Interviewer: The target is shikimate kinase from Bacillota: MKNIILIGFMGSGKSTIGRKLSEKYGLKHIDTDWYIEKEQNMKISDIFSKKGEEYFRNLETECIKKLIDRYKDNIVVSVGGGLPVKDVNRKLLHTLGTVVYLKAEVSTLENRLSGDNKRPLLKGGDLHGKIISLMEKRQAIYEQTSDLIVKTDGLQCIDVVKIIKEEIDNENIGN

The starting design is a 66-residue minibinder: DPDADFSPEELKKILKFIKEQILDIAHGDIDREIAFELMVKGNKLSPEQVKRLLKKHFPGSAKYYQ

Co-folded model of the target and the binder:
């Protein structure tokens, strides 16, 4: 089975869908953030805060290169939300496998950031406009990067898993 | 010493909140500008207080807020 690469914002269901795909189809599930934390023996927040963003983004690039070298097929990769922003990483993801964008509505993502972290400052005002603009720019990157877009709002995880499998199987029909 | 403005309990809550914003940058959910504004407004701190706390406790992140 070709490698499946899940991209999207945190809270779009990448980890849950990745785990479900792994369980249902016997794929190895890899989360790039967990891979980096294990390899570095350090939480991402500590890596970022002590060594900085550029250092962490280089670890993300090296993570994808290592996955390409080690895994030719039969993995599902849940990709950190910031990883696809860097152009070289987008090319590496396409080398690794089929890129699936789990697309949630901006309102769904904004509510998750505000509600779960109790950040009322993200609701309305100047910050609200800035976060909406950022999310729209990031969605454009995810759409450009993806081979397949799955809109997840209103779907259960099992429905998303079935859609992904059906689309991957349709890609393979011409083989 | 930027820590001297706060009780130990206040400082712990502030640093935890700052660390959470740093993690959200890493995940790509917010950018550095939005994160800094949250650090300032979310803790009712001055920009200068936030910069000093970042320099002491999160040096890898501090260089982006000169």

Where does it sit?

Designer: Every structure and outcome here is a prediction, not a measurement. The binder's first helix lies against target I44, S45, F48 and F56. The following loop reaches target L113 and R138, and the second helix covers target L122, L127, I131 and L134. The start of the fourth helix hydrogen bonds, backbone to backbone, with target S49.

Interviewer: In the binder's loops, D29, I30 and F58 touch target L113, I131 and S49, respectively. Is D29N/I30T/F58E beneficial, detrimental or neutral?

Designer: Strongly detrimental, as predicted. The mutant cannot be placed reliably on the target. Making two hydrophobic residues polar may be responsible, but no mutation is isolated.

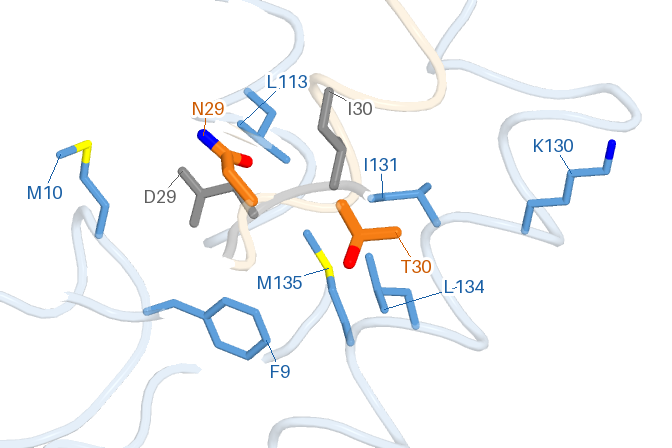
D29N and I30T are overlaid on the earlier pose near target L113 and I131, with old side chains gray, new ones orange and target residues blue. Here and below, any dashes link polar atoms that lie close in one sampled model; the description keeps to bonds found in a majority of the models.

Interviewer: I34, in the second helix, meets target K130, I131 and L134, while E20 and K63 graze target R119 and K51. Would binding stay the same with E20Y/I34V/K63R?

Designer: No, it is predicted to decrease. Y20 reaches target K118, R63 bonds to the target K51 backbone, and V34 adds target L127, but E33 loses its salt bridge to target K130. Valine may fill the hydrophobic patch less well, though the contacts don't settle it.

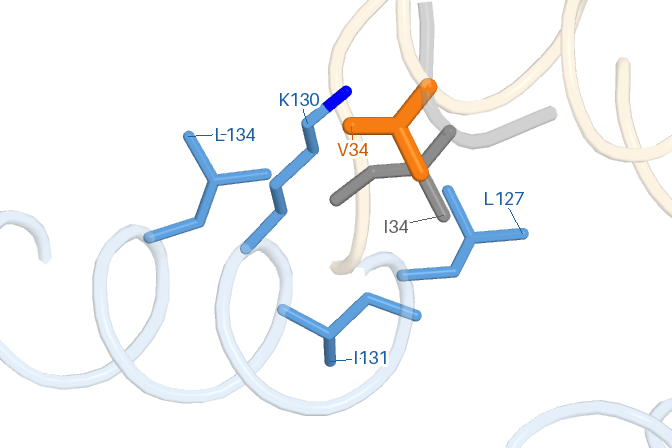
I34V is shown with target L127, K130, I131 and L134.

Interviewer: Take D29Q alone, at the loop position against target L113. Is binding increased, decreased or unchanged?

Designer: Increased, in the prediction, so this mutant replaces the start as the incumbent. Q29 rests against target M10, and a longer, uncharged side chain probably suits that nonpolar neighbor. The bridge from E33 to target K130 disappears here too, so it seems dispensable.

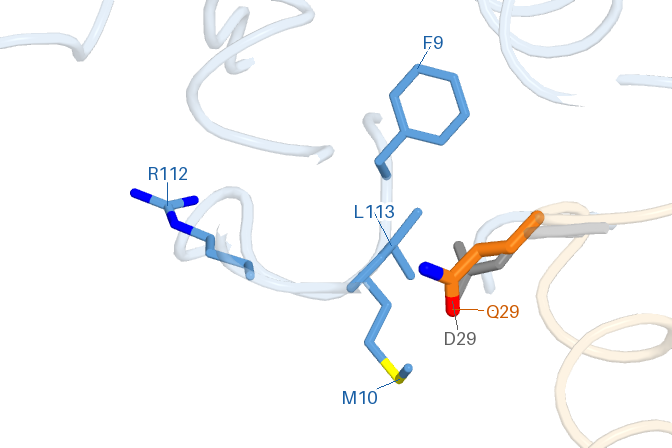
D29Q is shown with target M10, R112 and L113.

Interviewer: Q21, in the first helix, hydrogen bonds to target R119, Q29 touches target M10, and terminal Q66 has no lasting contact. Which label fits Q21E/Q29D/Q66N?

Designer: Detrimental to predicted binding. E21 forms a salt bridge with target R119, but D29 returns to target L113 and D31 leaves target L134. Undoing D29Q is a plausible cause.

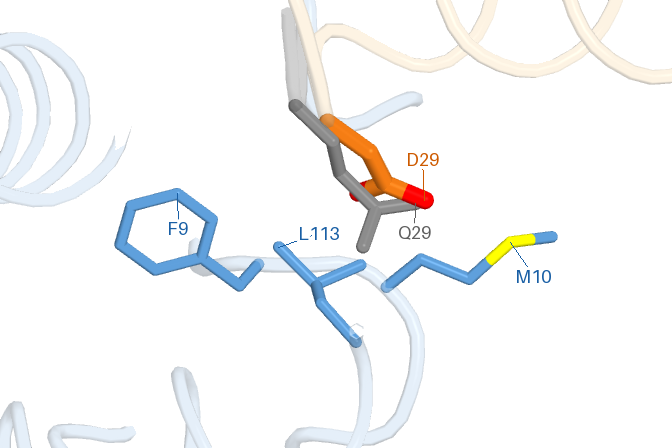
Q29D appears beside target F9, M10 and L113.

Interviewer: Y64, in the fourth helix, lies along target G52, E53 and E54, hydrogen bonding to both glutamates. With Y64N as the only difference, would binding stay the same?

Designer: Yes, it is expected to stay about the same, so tyrosine remains. N64 makes no persistent contact, suggesting that the ring's interactions add little here.

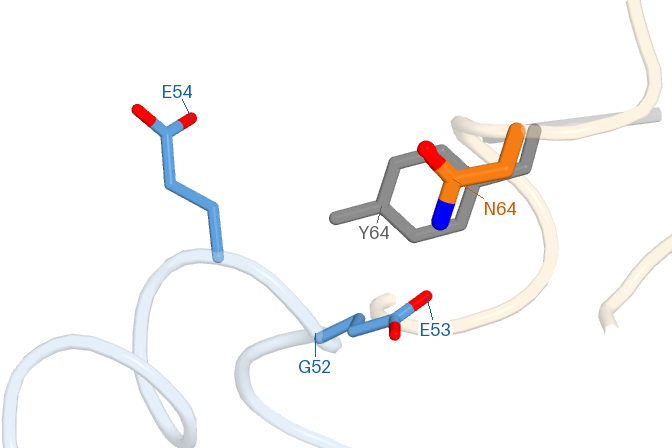
Y64N appears beside target G52, E53 and E54.

Interviewer: In that helix, G60 shares a backbone hydrogen bond with target S49. How do you classify binding with G60Q?

Designer: Decreased, as modelled. Q60 keeps the bond and adds contacts along target S49 to G52. Glycine may allow a close approach or backbone shape that a larger residue disturbs.

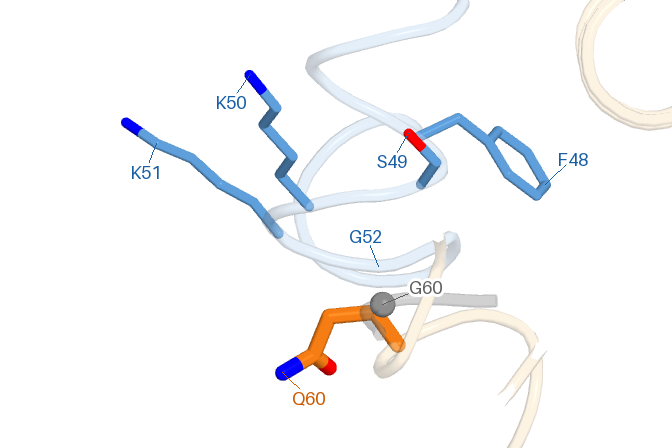
G60Q is drawn with target F48 through G52.

Interviewer: I25 touches target F48, and the backbones of I25 and G28 bond to target R57 and R138, respectively. P59 only brushes target S49. What label does I25A/G28Y/P59R get?

Designer: Detrimental, by a large predicted margin. A25 loses target F48 and hardly reaches target R57, while Y28 meets target V85, R138 and I141. Lost hydrophobic packing and a bulky ring in the loop could both contribute.

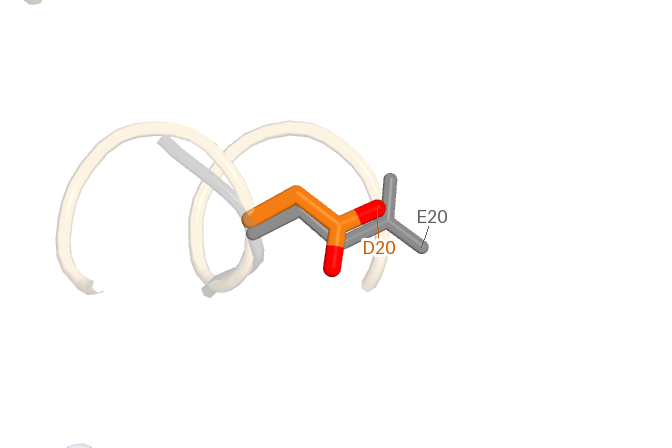
E20D is shown with no target residue close enough to draw.

Interviewer: Before carrying anything forward, consider E20D, which comes between G60Q and that triple mutant. E20, in the first helix, has no stable target partner. Would binding stay the same?

Designer: Yes, approximately, in the prediction. D20 also lacks a partner, which probably explains the indifference. Neither E20D nor I25A/G28Y/P59R is kept.

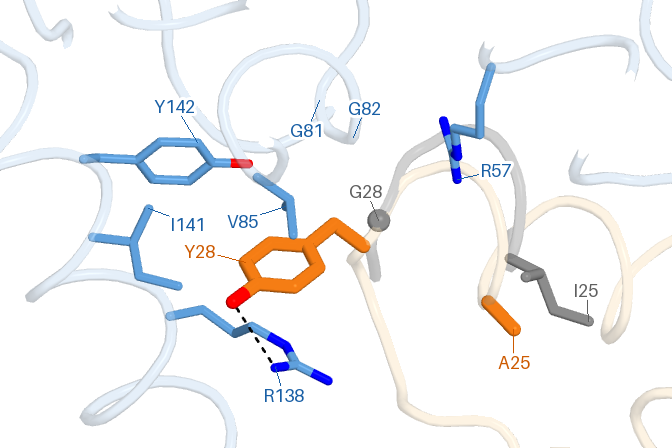
G28Y and I25A are drawn with target R57, V85, R138 and I141.

Interviewer: E37, in the second helix, touches target L127 and forms a salt bridge with target K130. Does E37D leave binding increased, decreased or unchanged?

Designer: Essentially unchanged, as computed, and E37 stays. Aspartate preserves both interactions, so either acid appears long enough.

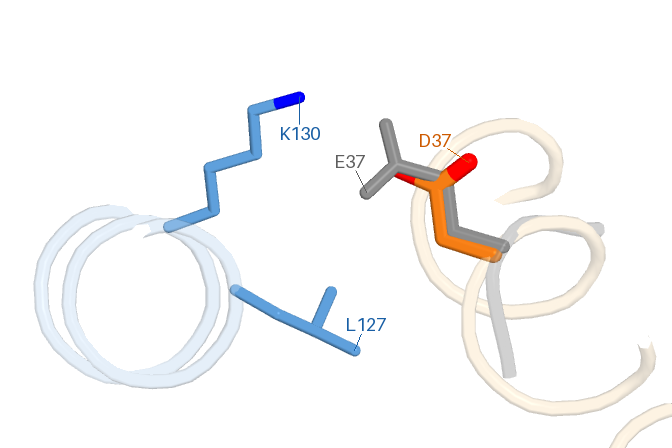
E37D is shown with target L127 and K130.

Interviewer: K19 touches target S45 and pairs with target D46, R32 pairs with target E53, and G60 bonds to target S49. Choose a label for K19R/R32K/G60N.

Designer: Strongly detrimental, in the prediction. Both salt bridges survive, but N60 trades the backbone bond with target S49 for a bond to the target K50 backbone. Given G60Q, losing glycine is the likeliest cause, although the other mutations may contribute.

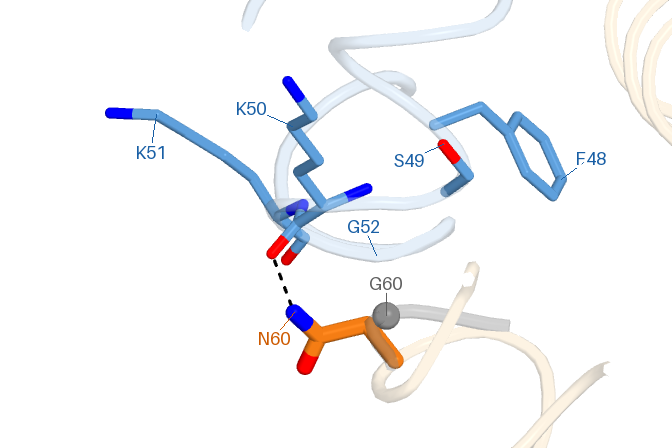
G60N appears beside target S49, K50 and K51.

Interviewer: A26 sits against target F48 and F56, L38 against target R119, L122 and L127, and F58 against target S49. Would A26S/L38S/F58Y leave binding the same?

Designer: No, predicted binding falls. S26 and Y58 retain their contacts, but S38 only skims the target leucines, and Q21 and D24 both lose their bonds to target R119. A small polar residue probably cannot replace leucine on that patch, and serine may also suit the target phenylalanines poorly.

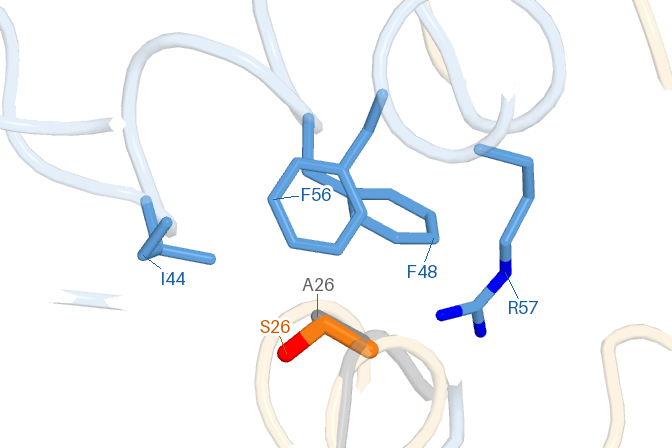
A26S is drawn with target F48, F56 and R57.

Interviewer: H27, ending the first helix, touches target M10 and bonds to the target G82 backbone. N43 has no regular contact, and S61 bonds to the target S49 backbone. Classify binding with H27K/N43T/S61A.

Designer: Increased, as predicted, and this mutant becomes the incumbent. K27 keeps histidine's contacts and adds a salt bridge to target D33. A61 retains the backbone bond, and T43 remains uninvolved. The new charge pair may help, but its share cannot be separated from the other mutations.

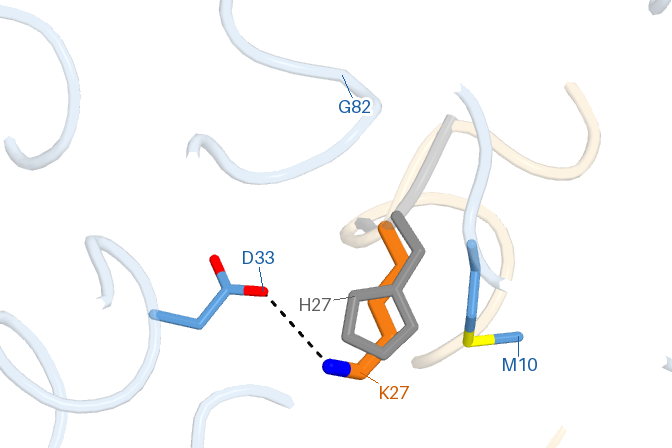
H27K is shown with target M10, D33 and G82.

Interviewer: K19 pairs with target D46, I22 touches target F48, and loop residue D31 touches target L134. Is K19N/I22Q/D31Y beneficial, detrimental or neutral?

Designer: Severely detrimental, as computed, with no trustworthy pose from which to read contacts. Removing a salt bridge and a hydrophobic contact together may unseat the first helix, though the new tyrosine could also interfere.

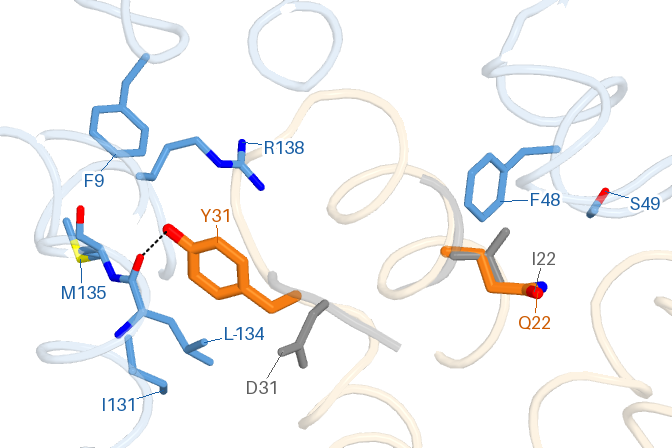
D31Y and I22Q appear with target F48, S49 and L134.

Interviewer: I25 lies against target F48, with its backbone bonded to target R57. With only I25L, would binding stay the same?

Designer: Yes, it is predicted to be about equal, so I25 stays. Leucine keeps both interactions, suggesting that a similar hydrophobic side chain suffices. Nearby polar contacts rearrange, and K27 loses its bridge to target D33 without an evident net cost.

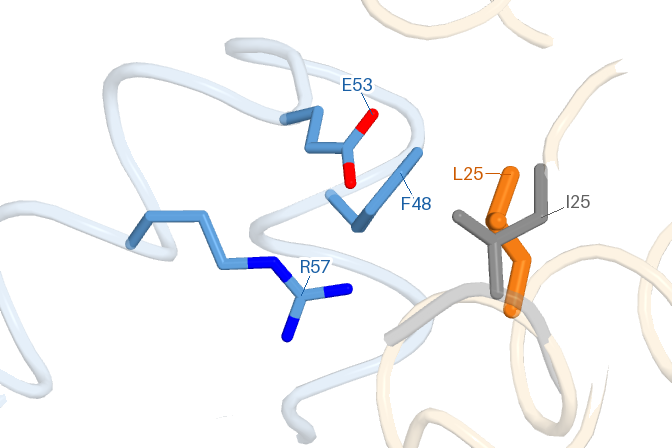
I25L is drawn with target F48, E53 and R57.

Interviewer: In this incumbent, Y64 touches target E53 and bonds to its backbone. How do you classify binding with Y64N here?

Designer: Increased, in the prediction, and the mutation is kept. N64 hydrogen bonds to target E53, A61 gains a backbone bond with target F48, and I34 adds target L127, although Q21 lets go of target R119. Y64N is neutral without H27K/N43T/S61A, so its value seems to depend on that background. Perhaps A61 and the smaller N64 together let the fourth helix settle closer.

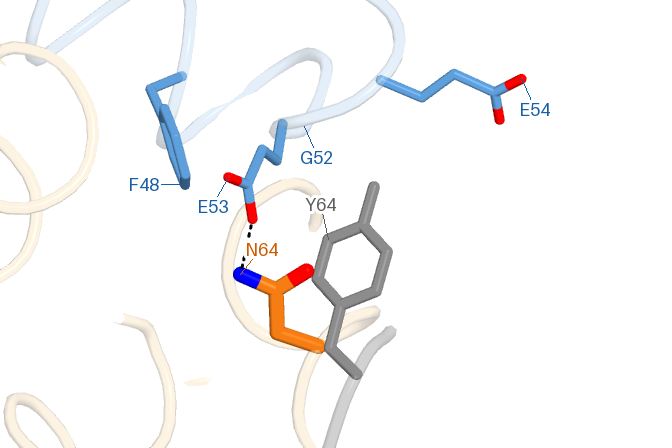
Y64N is shown with target F48, G52, E53 and E54.

Interviewer: Which design is best overall?

Designer: The one carrying H27K/D29Q/N43T/S61A/Y64N, predicted to be far better than the start, with a confidently modelled interface: DPDADFSPEELKKILKFIKEQILDIAKGQIDREIAFELMVKGTKLSPEQVKRLLKKHFPGAAKNYQ

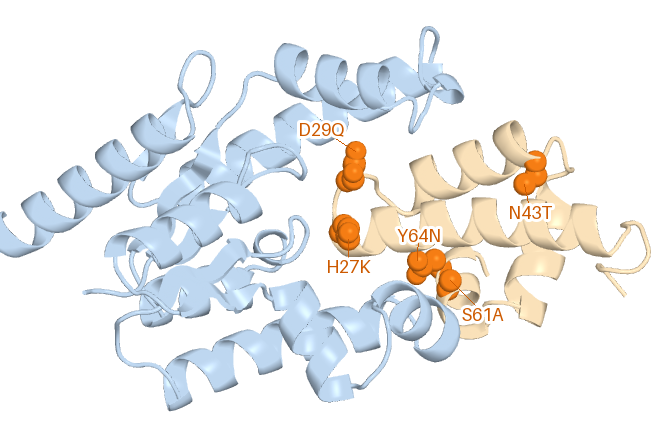
The final complex shows the target in pale blue and the binder in pale orange, with side chains that differ from the start as orange spheres.

Interviewer: What does this target want from a binder?

Designer: The predictions favor two hydrophobic anchors. Binder I22, L23, I25 and A26 cover the region around target I44, F48 and F56, with leucine tolerated at 25. Binder I34 and L38 cover target L122, L127, I131 and L134. Around them, complementary charges pair K19 with target D46, D24 with target R119, and either acid at 37 with target K130.

They also favor glutamine at 29 against target M10, glycine at 60 beside target S49, and asparagine at 64 once K27, T43 and A61 are present. In the final design, K27 makes backbone bonds to target G81 and G82 without the bridge to target D33, so that charge pair looks optional.

They disfavor larger residues at 60, aspartate at 29, and combinations that shrink the anchors, make them polar or put bulk at G28. Extra contacts alone do not ensure better predicted binding.